Editing a nanobody against a chagasin domain protein

The target is a proteinase inhibitor I42 chagasin domain-containing protein from Pseudomonadota.

Target sequence: MIQDVPKGASTVDAEIGRTLEFALPGGGTTGYRWEARPADGVEVKRLPARPAAAFGSAAPDIFQVTPQRAGDIRLQLELRAPWQAQSAETRVVTLRTR

Starting nanobody, numbered sequentially along the chain: QVQLVESGGGLVQAGGSLRLSCAASGSISSFSQMGWYRQAPGKQRELVAVILRDGSTYYADSVEGRSTISSDNAKNTVYLQLSSLKPEDTAVYYCNAVRLLTDSPLDYLSYWGQGTQVTVSS

Backbone model:
Amino acid sequence: MIQDVPKGASTVDAEIGRTLEFALPGGGTTGYRWEARPADGVEVKRLPARPAAAFGSAAPDIFQVTPQRAGDIRLQLELRAPWQAQSAETRVVTLRTR
Amino acid sequence: QVQLVESGGGLVQAGGSLRLSCAASGSISSFSQMGWYRQAPGKQRELVAVILRDGSTYYADSVEGRSTISSDNAKNTVYLQLSSLKPEDTAVYYCNAVRLLTDSPLDYLSYWGQGTQVTVSS
Repeated sequence: MIQDVPKGASTVDAEIGRTLEFALPGGGTTGYRWEARPADGVEVKRLPARPAAAFGSAAPDIFQVTPQRAGDIRLQLELRAPWQAQSAETRVVTLRTR
Repeated sequence: QVQLVESGGGLVQAGGSLRLSCAASGSISSFSQMGWYRQAPGKQRELVAVILRDGSTYYADSVEGRSTISSDNAKNTVYLQLSSLKPEDTAVYYCNAVRLLTDSPLDYLSYWGQGTQVTVSS
């Protein structure tokens, strides 16, 4: 089940070894895409891009996230384009992992 | 509604050059960025080059050093000069324009041309 990541900071209940899927709004043709910062205690995989399902919309960026230790794990997602050094937006998901 | 029309494609020998043009039906200074994408048969569309409103440019690694994107605001036209062409450059080349509706790059309108075929023979 894919969960949308809201703007800003959010918290999600998680379990060690159980993969969660997070969706973020895609940048479409602007060249912007979400990237996950490296974080200890969690495996993060960005899924390959899929074609947009609806007219006029960008396909979402999908991340598979598997916690590897208990406790709170901070997952930072940054919206970046290759021609800019600064991220345009940051969203943070705290995985409350048991 | 903005219309984008590409031209300048064709058949060219490897090592040759082409200049692609993208004429807009309205002022190109109103877009936050314009760019060129390409799609070869059986492949996903990939970014080739982008020009931003401030004139700065970006090139995909596959064409860096062999391409130049430029704009002529008076003619509402964006150009892509390709040189040292290779068979792997064979693709349909699409012009794209983006107008941001807010300061967020997720809130935009996107416009595409019909594409122009570039075929590079060995």

All structures and binding changes here come from a computational model of the interface, not from measurement.

The first mutant carries Y58->K and Y108->L, and its interface with the target is predicted to bind worse. In the starting binder, Y58 of CDR2 lies against target P82 and W83, while Y108 of CDR3 covers target G27 and T30 and hydrogen bonds to the G27 backbone. The mutant cannot be placed reliably on the target. Losing two flat rings is a plausible cause, but their shares cannot be separated. The starting design remains the incumbent.

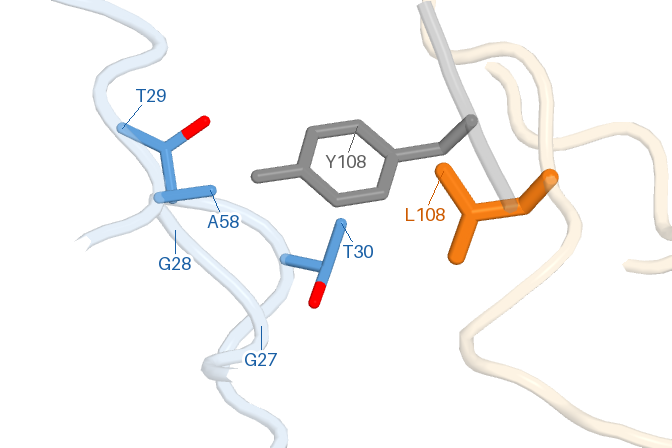
Y108->L near target G27, G28, T29 and T30, with the old side chain gray, the new one orange and target residues blue. Dashes in these pictures mark polar contacts in a single prediction; only those that persist from model to model count as bonds in the text.

The P105->R mutant is a weaker predicted binder than the incumbent. Binder P105, in CDR3, rests on target Y32, L79 and A88, a largely nonpolar patch. With arginine there, the model finds no dependable arrangement of the complex. Proline restricts the backbone, so replacing it may loosen a loop that has little other support nearby. The edit is dropped.

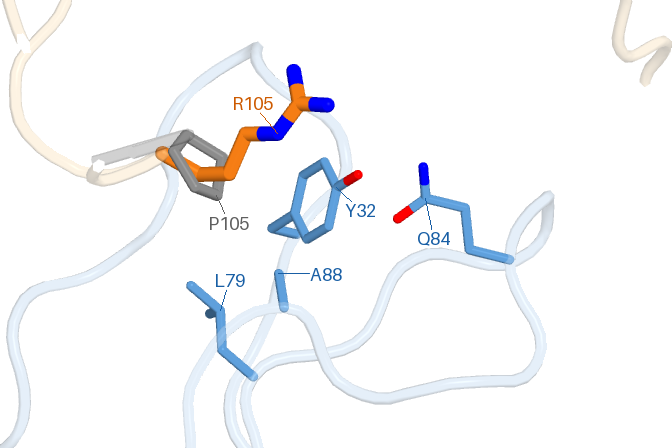
P105->R with target Y32, L79, Q84 and A88.

Carrying P105->T, the binder is predicted to be impaired in binding relative to the incumbent. Threonine is much closer to proline in size, yet the position of the binder is again uncertain. Bulk and charge alone therefore seem not to explain the arginine result. In this background, the site may depend on proline's rigid ring against target Y32, L79 and A88. P105 stays.

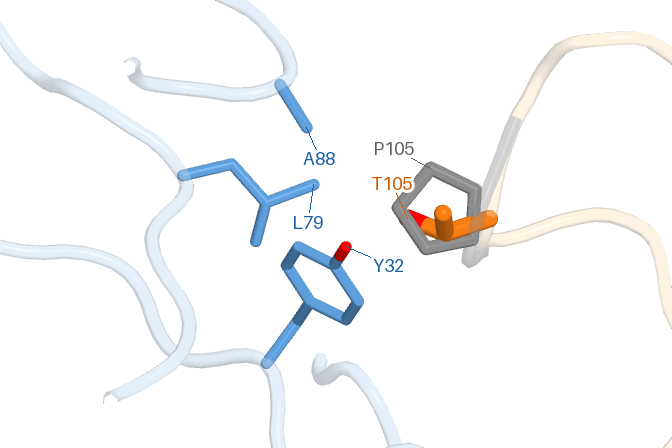
P105->T with target Y32, L79 and A88.

With N96->D and Y108->F, modelled engagement of the target intensifies. Binder N96, at the base of CDR3, only grazes target T29, whereas D96 sits against it and makes a hydrogen bond, a role that suits a carboxylate beside threonine. F108 keeps the ring over target G27 and T30 but gives up the bond to the G27 backbone, and binder P105 slips off target L79. The new bond may outweigh these losses, though this mutant does not isolate it. Both edits enter the incumbent.

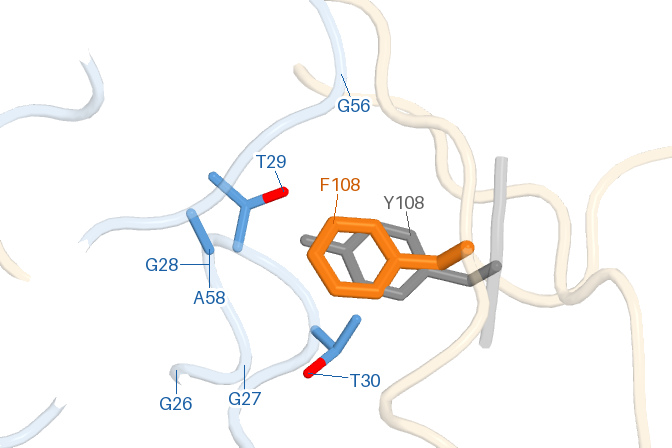
Y108->F with target G26, G27, G28, T29 and T30.

Grafting Q33->I onto the incumbent improves its predicted grip on the target. Binder Q33, in CDR1, touches target T30 and W83 and hydrogen bonds to the T30 backbone. Isoleucine loses that bond but keeps both neighbours, and binder P105 regains target L79. A branched hydrocarbon probably suits the tryptophan ring better than an amide that is costly to strip of water. I33 is carried forward.

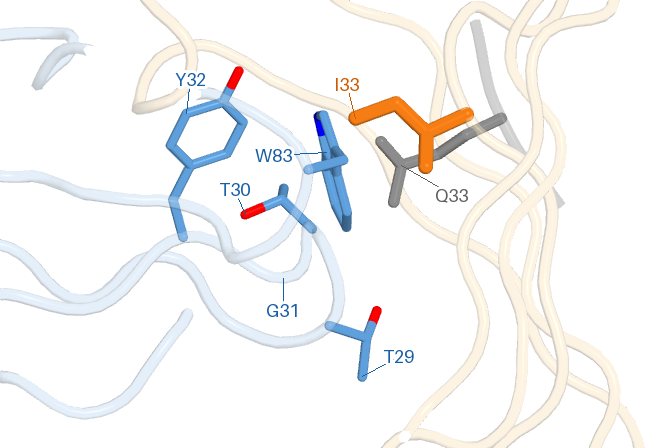
Q33->I with target T29, T30, G31, Y32 and W83.

For the mutant with D96->N and V98->I, the interface is predicted to bind far worse. N96 loses the hydrogen bond to target T29 and hardly reaches that residue. I98, in CDR3, leans on target T30 as valine does. Elsewhere, binder I33 leaves target W83, and framework Y37 of the binder loses a bond to the target G31 backbone. Either edit could contribute to this wider disturbance, and neither is kept.

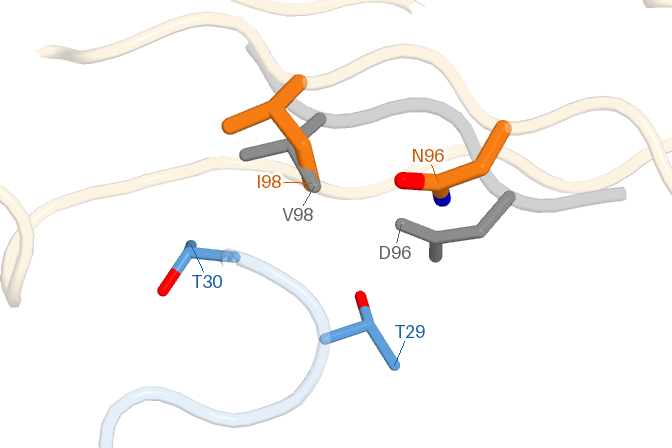
V98->I and D96->N with target T29 and T30.

The mutant with P105->I and L106->F is a much weaker predicted binder than the incumbent. I105 holds target Y32 and L79 but lets go of A88. Binder L106, also in CDR3, contacts target P25 and L79, and phenylalanine adds G26 and W34 to these. Meanwhile binder Y37 loses both its contact with target T29 and its bond to the G31 backbone. The larger side chains may gain local contact by pushing the binder out of register elsewhere. The incumbent stands.

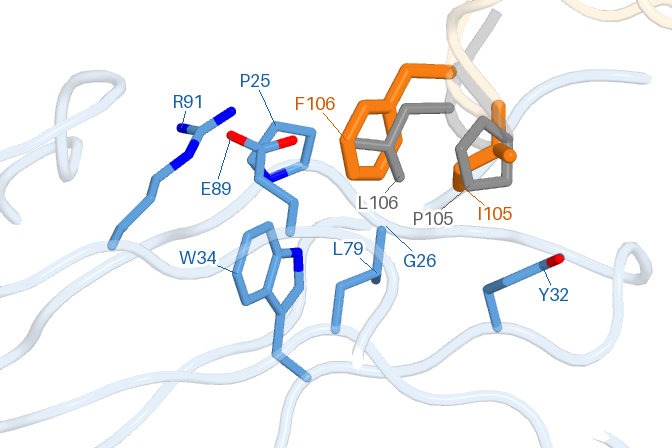
L106->F and P105->I with target P25, G26, Y32, W34 and L79.

Carrying D96->N alone, the binder is severely impaired in predicted binding. The hydrogen bond from position 96 to target T29 disappears, as does the one from binder Y37 to the target G31 backbone. Binder S110 picks up a bond to T29, which evidently does not compensate. Aspartate and asparagine are nearly the same shape, so the carboxylate, a stronger acceptor, seems to be what matters. This edit could account for the earlier loss with V98->I, leaving the effect of isoleucine unknown. D96 is retained.

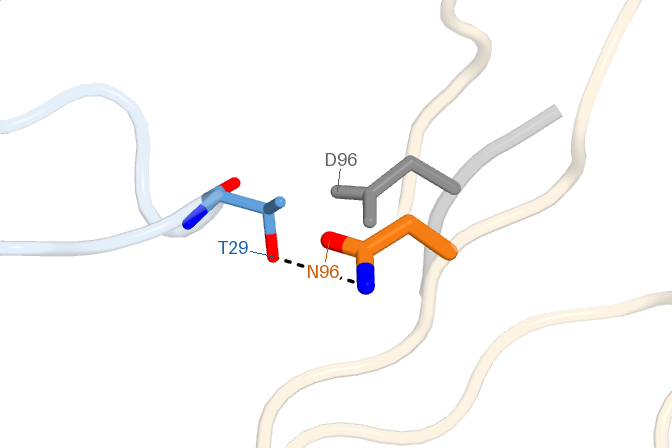
D96->N with target T29.

With V98->L, modelled engagement of the target wanes sharply. Binder V98 rests on target T30, and with leucine no well-defined complex emerges. Leucine is similarly hydrophobic but longer, and it branches farther from the backbone. Isoleucine, which branches where valine does, at least keeps the T30 contact, so shape is the likely problem. V98 stays.

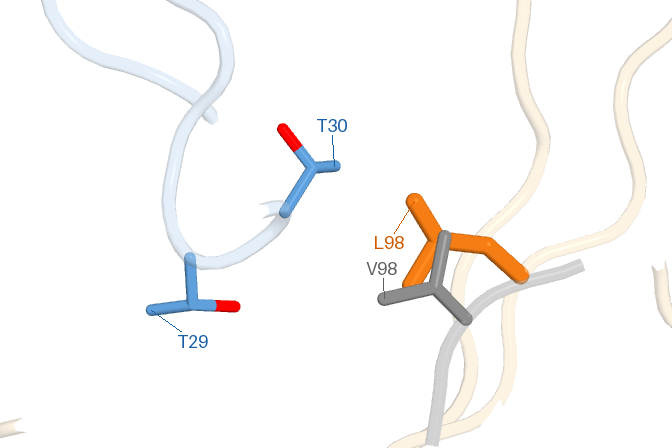
V98->L with target T29 and T30.

Grafting S110->A onto the incumbent tightens its predicted grip on the target. Binder S110, in CDR3, merely brushes target T29, and alanine does the same, so the contacts do not explain the gain. Removing a hydroxyl with no steady target partner might help, but that is conjecture. A110 joins the incumbent.

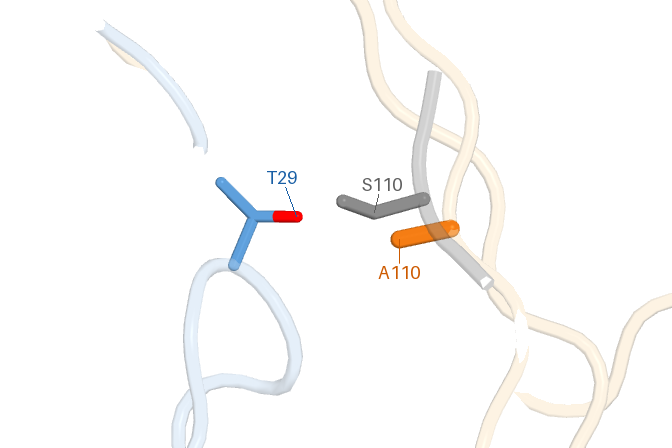
S110->A with target T29.

For the mutant with L52->F and Y58->T, the interface is predicted to bind far worse. Both positions are in the binder's CDR2, where L52 meets target W83 and Y58 meets P82 and W83. The model cannot settle on a placement for the mutant. Phenylalanine could crowd the tryptophan, and threonine is probably too short to replace the tyrosine ring. Both edits are discarded without separate verdicts.

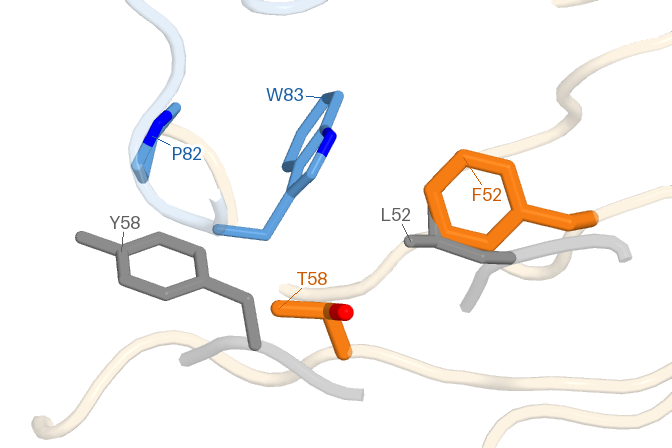
Y58->T and L52->F with target P82 and W83.

The mutant with P105->S and L106->I is a far weaker predicted binder than the incumbent. The original pair covers target P25, Y32, L79 and A88, and the new pair yields no trustworthy complex to inspect. Serine offers less nonpolar surface and more backbone freedom than proline, while isoleucine moves leucine's branch toward the backbone. Either could unseat this stretch of CDR3. The incumbent is unchanged.

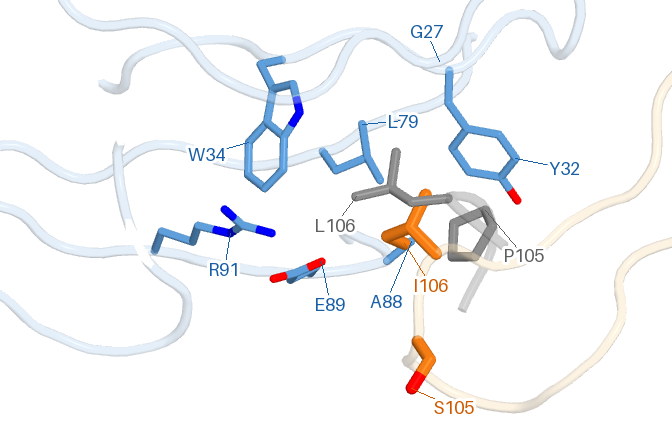
L106->I and P105->S with target G27, Y32, W34, L79 and A88.

Carrying L100->F and P105->R, the binder is improved in predicted binding relative to the incumbent. Binder L100, in CDR3, makes no lasting contact with the target, but F100 reaches T30 and Y32. R105 lies against target Y32 and A88 without proline's contact to L79, and binder I33 comes off target T30.

Arginine at 105 is unfavorable on its own in the starting design, so context matters. The new ring may brace the loop enough to make proline dispensable, letting arginine's long chain lie along target Y32. However, the incumbent has also gained other edits since that test, and F100 is not tested alone. Both edits are carried forward.

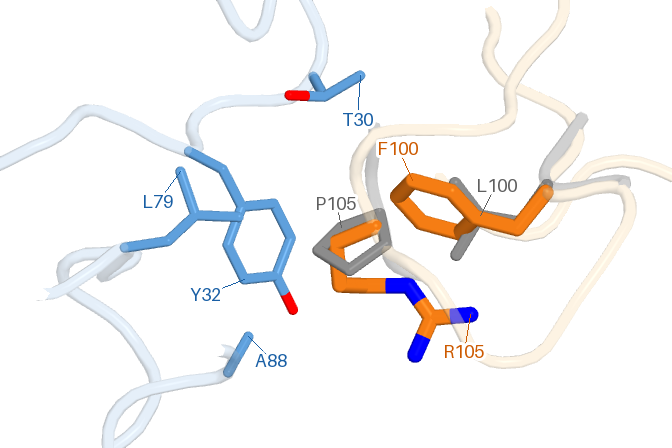
P105->R and L100->F with target T30, Y32, L79 and A88.

With L52->F and F108->N, modelled engagement of the target falls steeply. The edits replace the binder's leucine against target W83 and its ring over target G27 and T30, and the resulting binding mode is uncertain. A small amide is probably a poor substitute for a broad face over glycine. F52 again appears in a losing mutant, though again with a second edit. Neither is adopted.

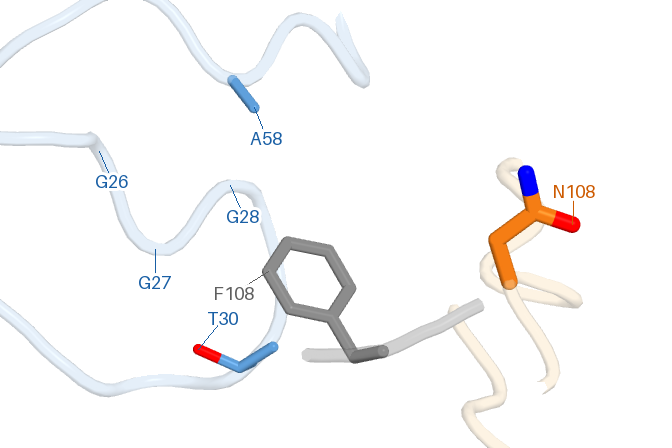
F108->N, laid onto the earlier design's pose, with target G26, G27, G28 and T30.

Grafting D96->L and F108->T onto the incumbent greatly loosens its predicted grip on the target. No reliable complex is obtained. Leucine cannot make the hydrogen bond from binder D96 to target T29, and threonine has no ring to spread over target G27 and T30. The loss fits the earlier evidence for aspartate, so it says little about threonine by itself. D96 and F108 remain.

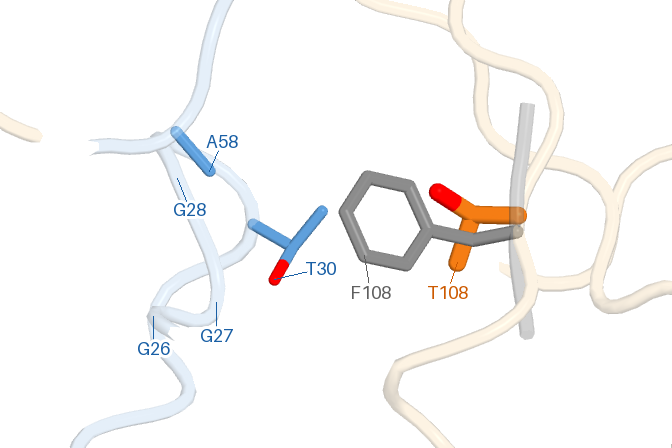
F108->T with target G26, G27, G28 and T30.

For the mutant with Y58->M and L106->V, the interface is predicted to bind much worse. The binder has no clear placement, so the explanation rests on the old contacts. Methionine is hydrophobic but lacks tyrosine's rigid face for target P82 and W83, and valine may fall short of bridging target P25 and L79. Keeping side chains nonpolar is apparently not enough, and the pair is rejected.

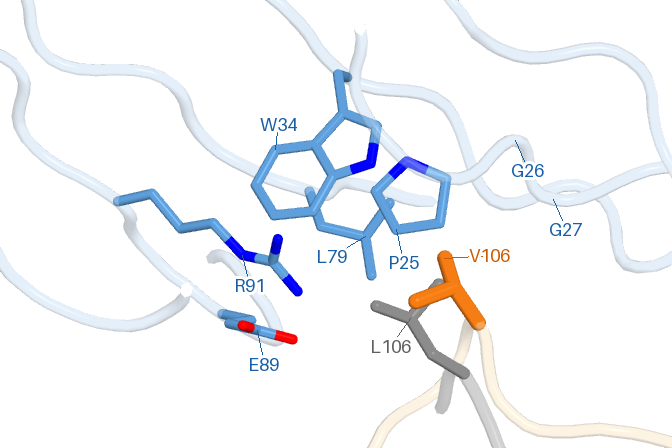
L106->V with target P25, G26, G27, W34 and L79.

The mutant with R105->Y and L106->D is a much weaker predicted binder than the incumbent. Y105 keeps arginine's contacts with target Y32 and A88. D106 still touches target P25 and forms a salt bridge with R91, but it loses L79 and sits near the negative charge of E89. Framework Q44 of the binder also leaves target P48. Repulsion and lost nonpolar contact probably outweigh the salt bridge, although tyrosine may share the blame. Neither edit is kept.

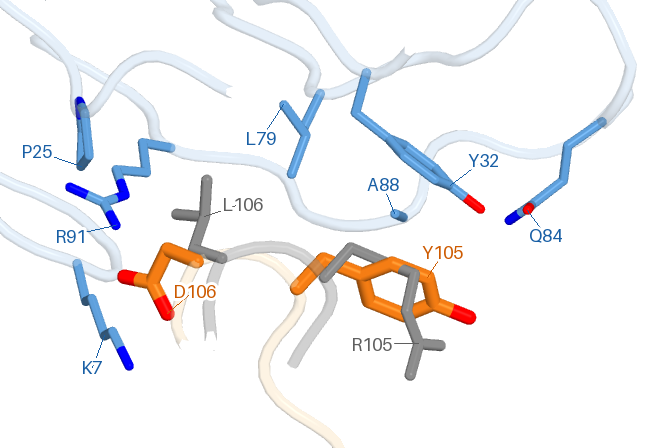
L106->D and R105->Y with target P25, Y32, L79, A88 and R91.

The best design is the incumbent carrying Q33->I, N96->D, L100->F, P105->R, Y108->F and S110->A. It is predicted to bind far better than the starting nanobody, and its modelled interface is confident.

Final sequence: QVQLVESGGGLVQAGGSLRLSCAASGSISSFSIMGWYRQAPGKQRELVAVILRDGSTYYADSVEGRSTISSDNAKNTVYLQLSSLKPEDTAVYYCDAVRFLTDSRLDFLAYWGQGTQVTVSS

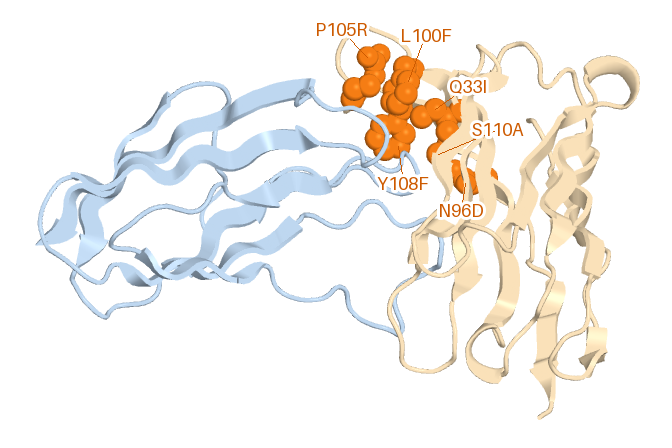
The whole final complex, with the target pale blue, the binder pale orange and side chains that differ from the start as orange spheres.

The predictions favor a binder that holds the target loop from G27 to Y32 with precise hydrogen bonds and close nonpolar contact. Aspartate at binder 96, bonding to target T29, has the clearest support. Around it, the favored binder residues are a compact valine at 98 against target T30, phenylalanine at 100 against T30 and Y32, and an aromatic ring at 108 over G27 and T30. Alanine is preferred to serine at 110, for reasons the contacts leave open.

On either side, the model favors fitted, mostly nonpolar side chains. Binder I33, V50, L52 and Y58 gather around target W83, and binder L106 bridges target P25 and L79. Binder position 105 faces target Y32 and A88, where proline is preferred in the starting background and arginine is accommodated alongside F100 and the other retained edits.

The binder's framework also contributes in the final model, though no edit tests it. Its Y37 bonds to the backbone of target T29 and G31, its R45 to that of G28, F55 and S57, and its Q39 to that of P51. Binder Y37, R45, Y94 and W112 all meet target F55.

The predictions argue against asparagine at binder 96 and leucine at 98. With less certainty, since the edits come in pairs, they also disfavor removing the rings at 58 and 108, enlarging 52, and reshaping or charging 106. An extra contact or salt bridge is not expected to help when it costs the fit elsewhere.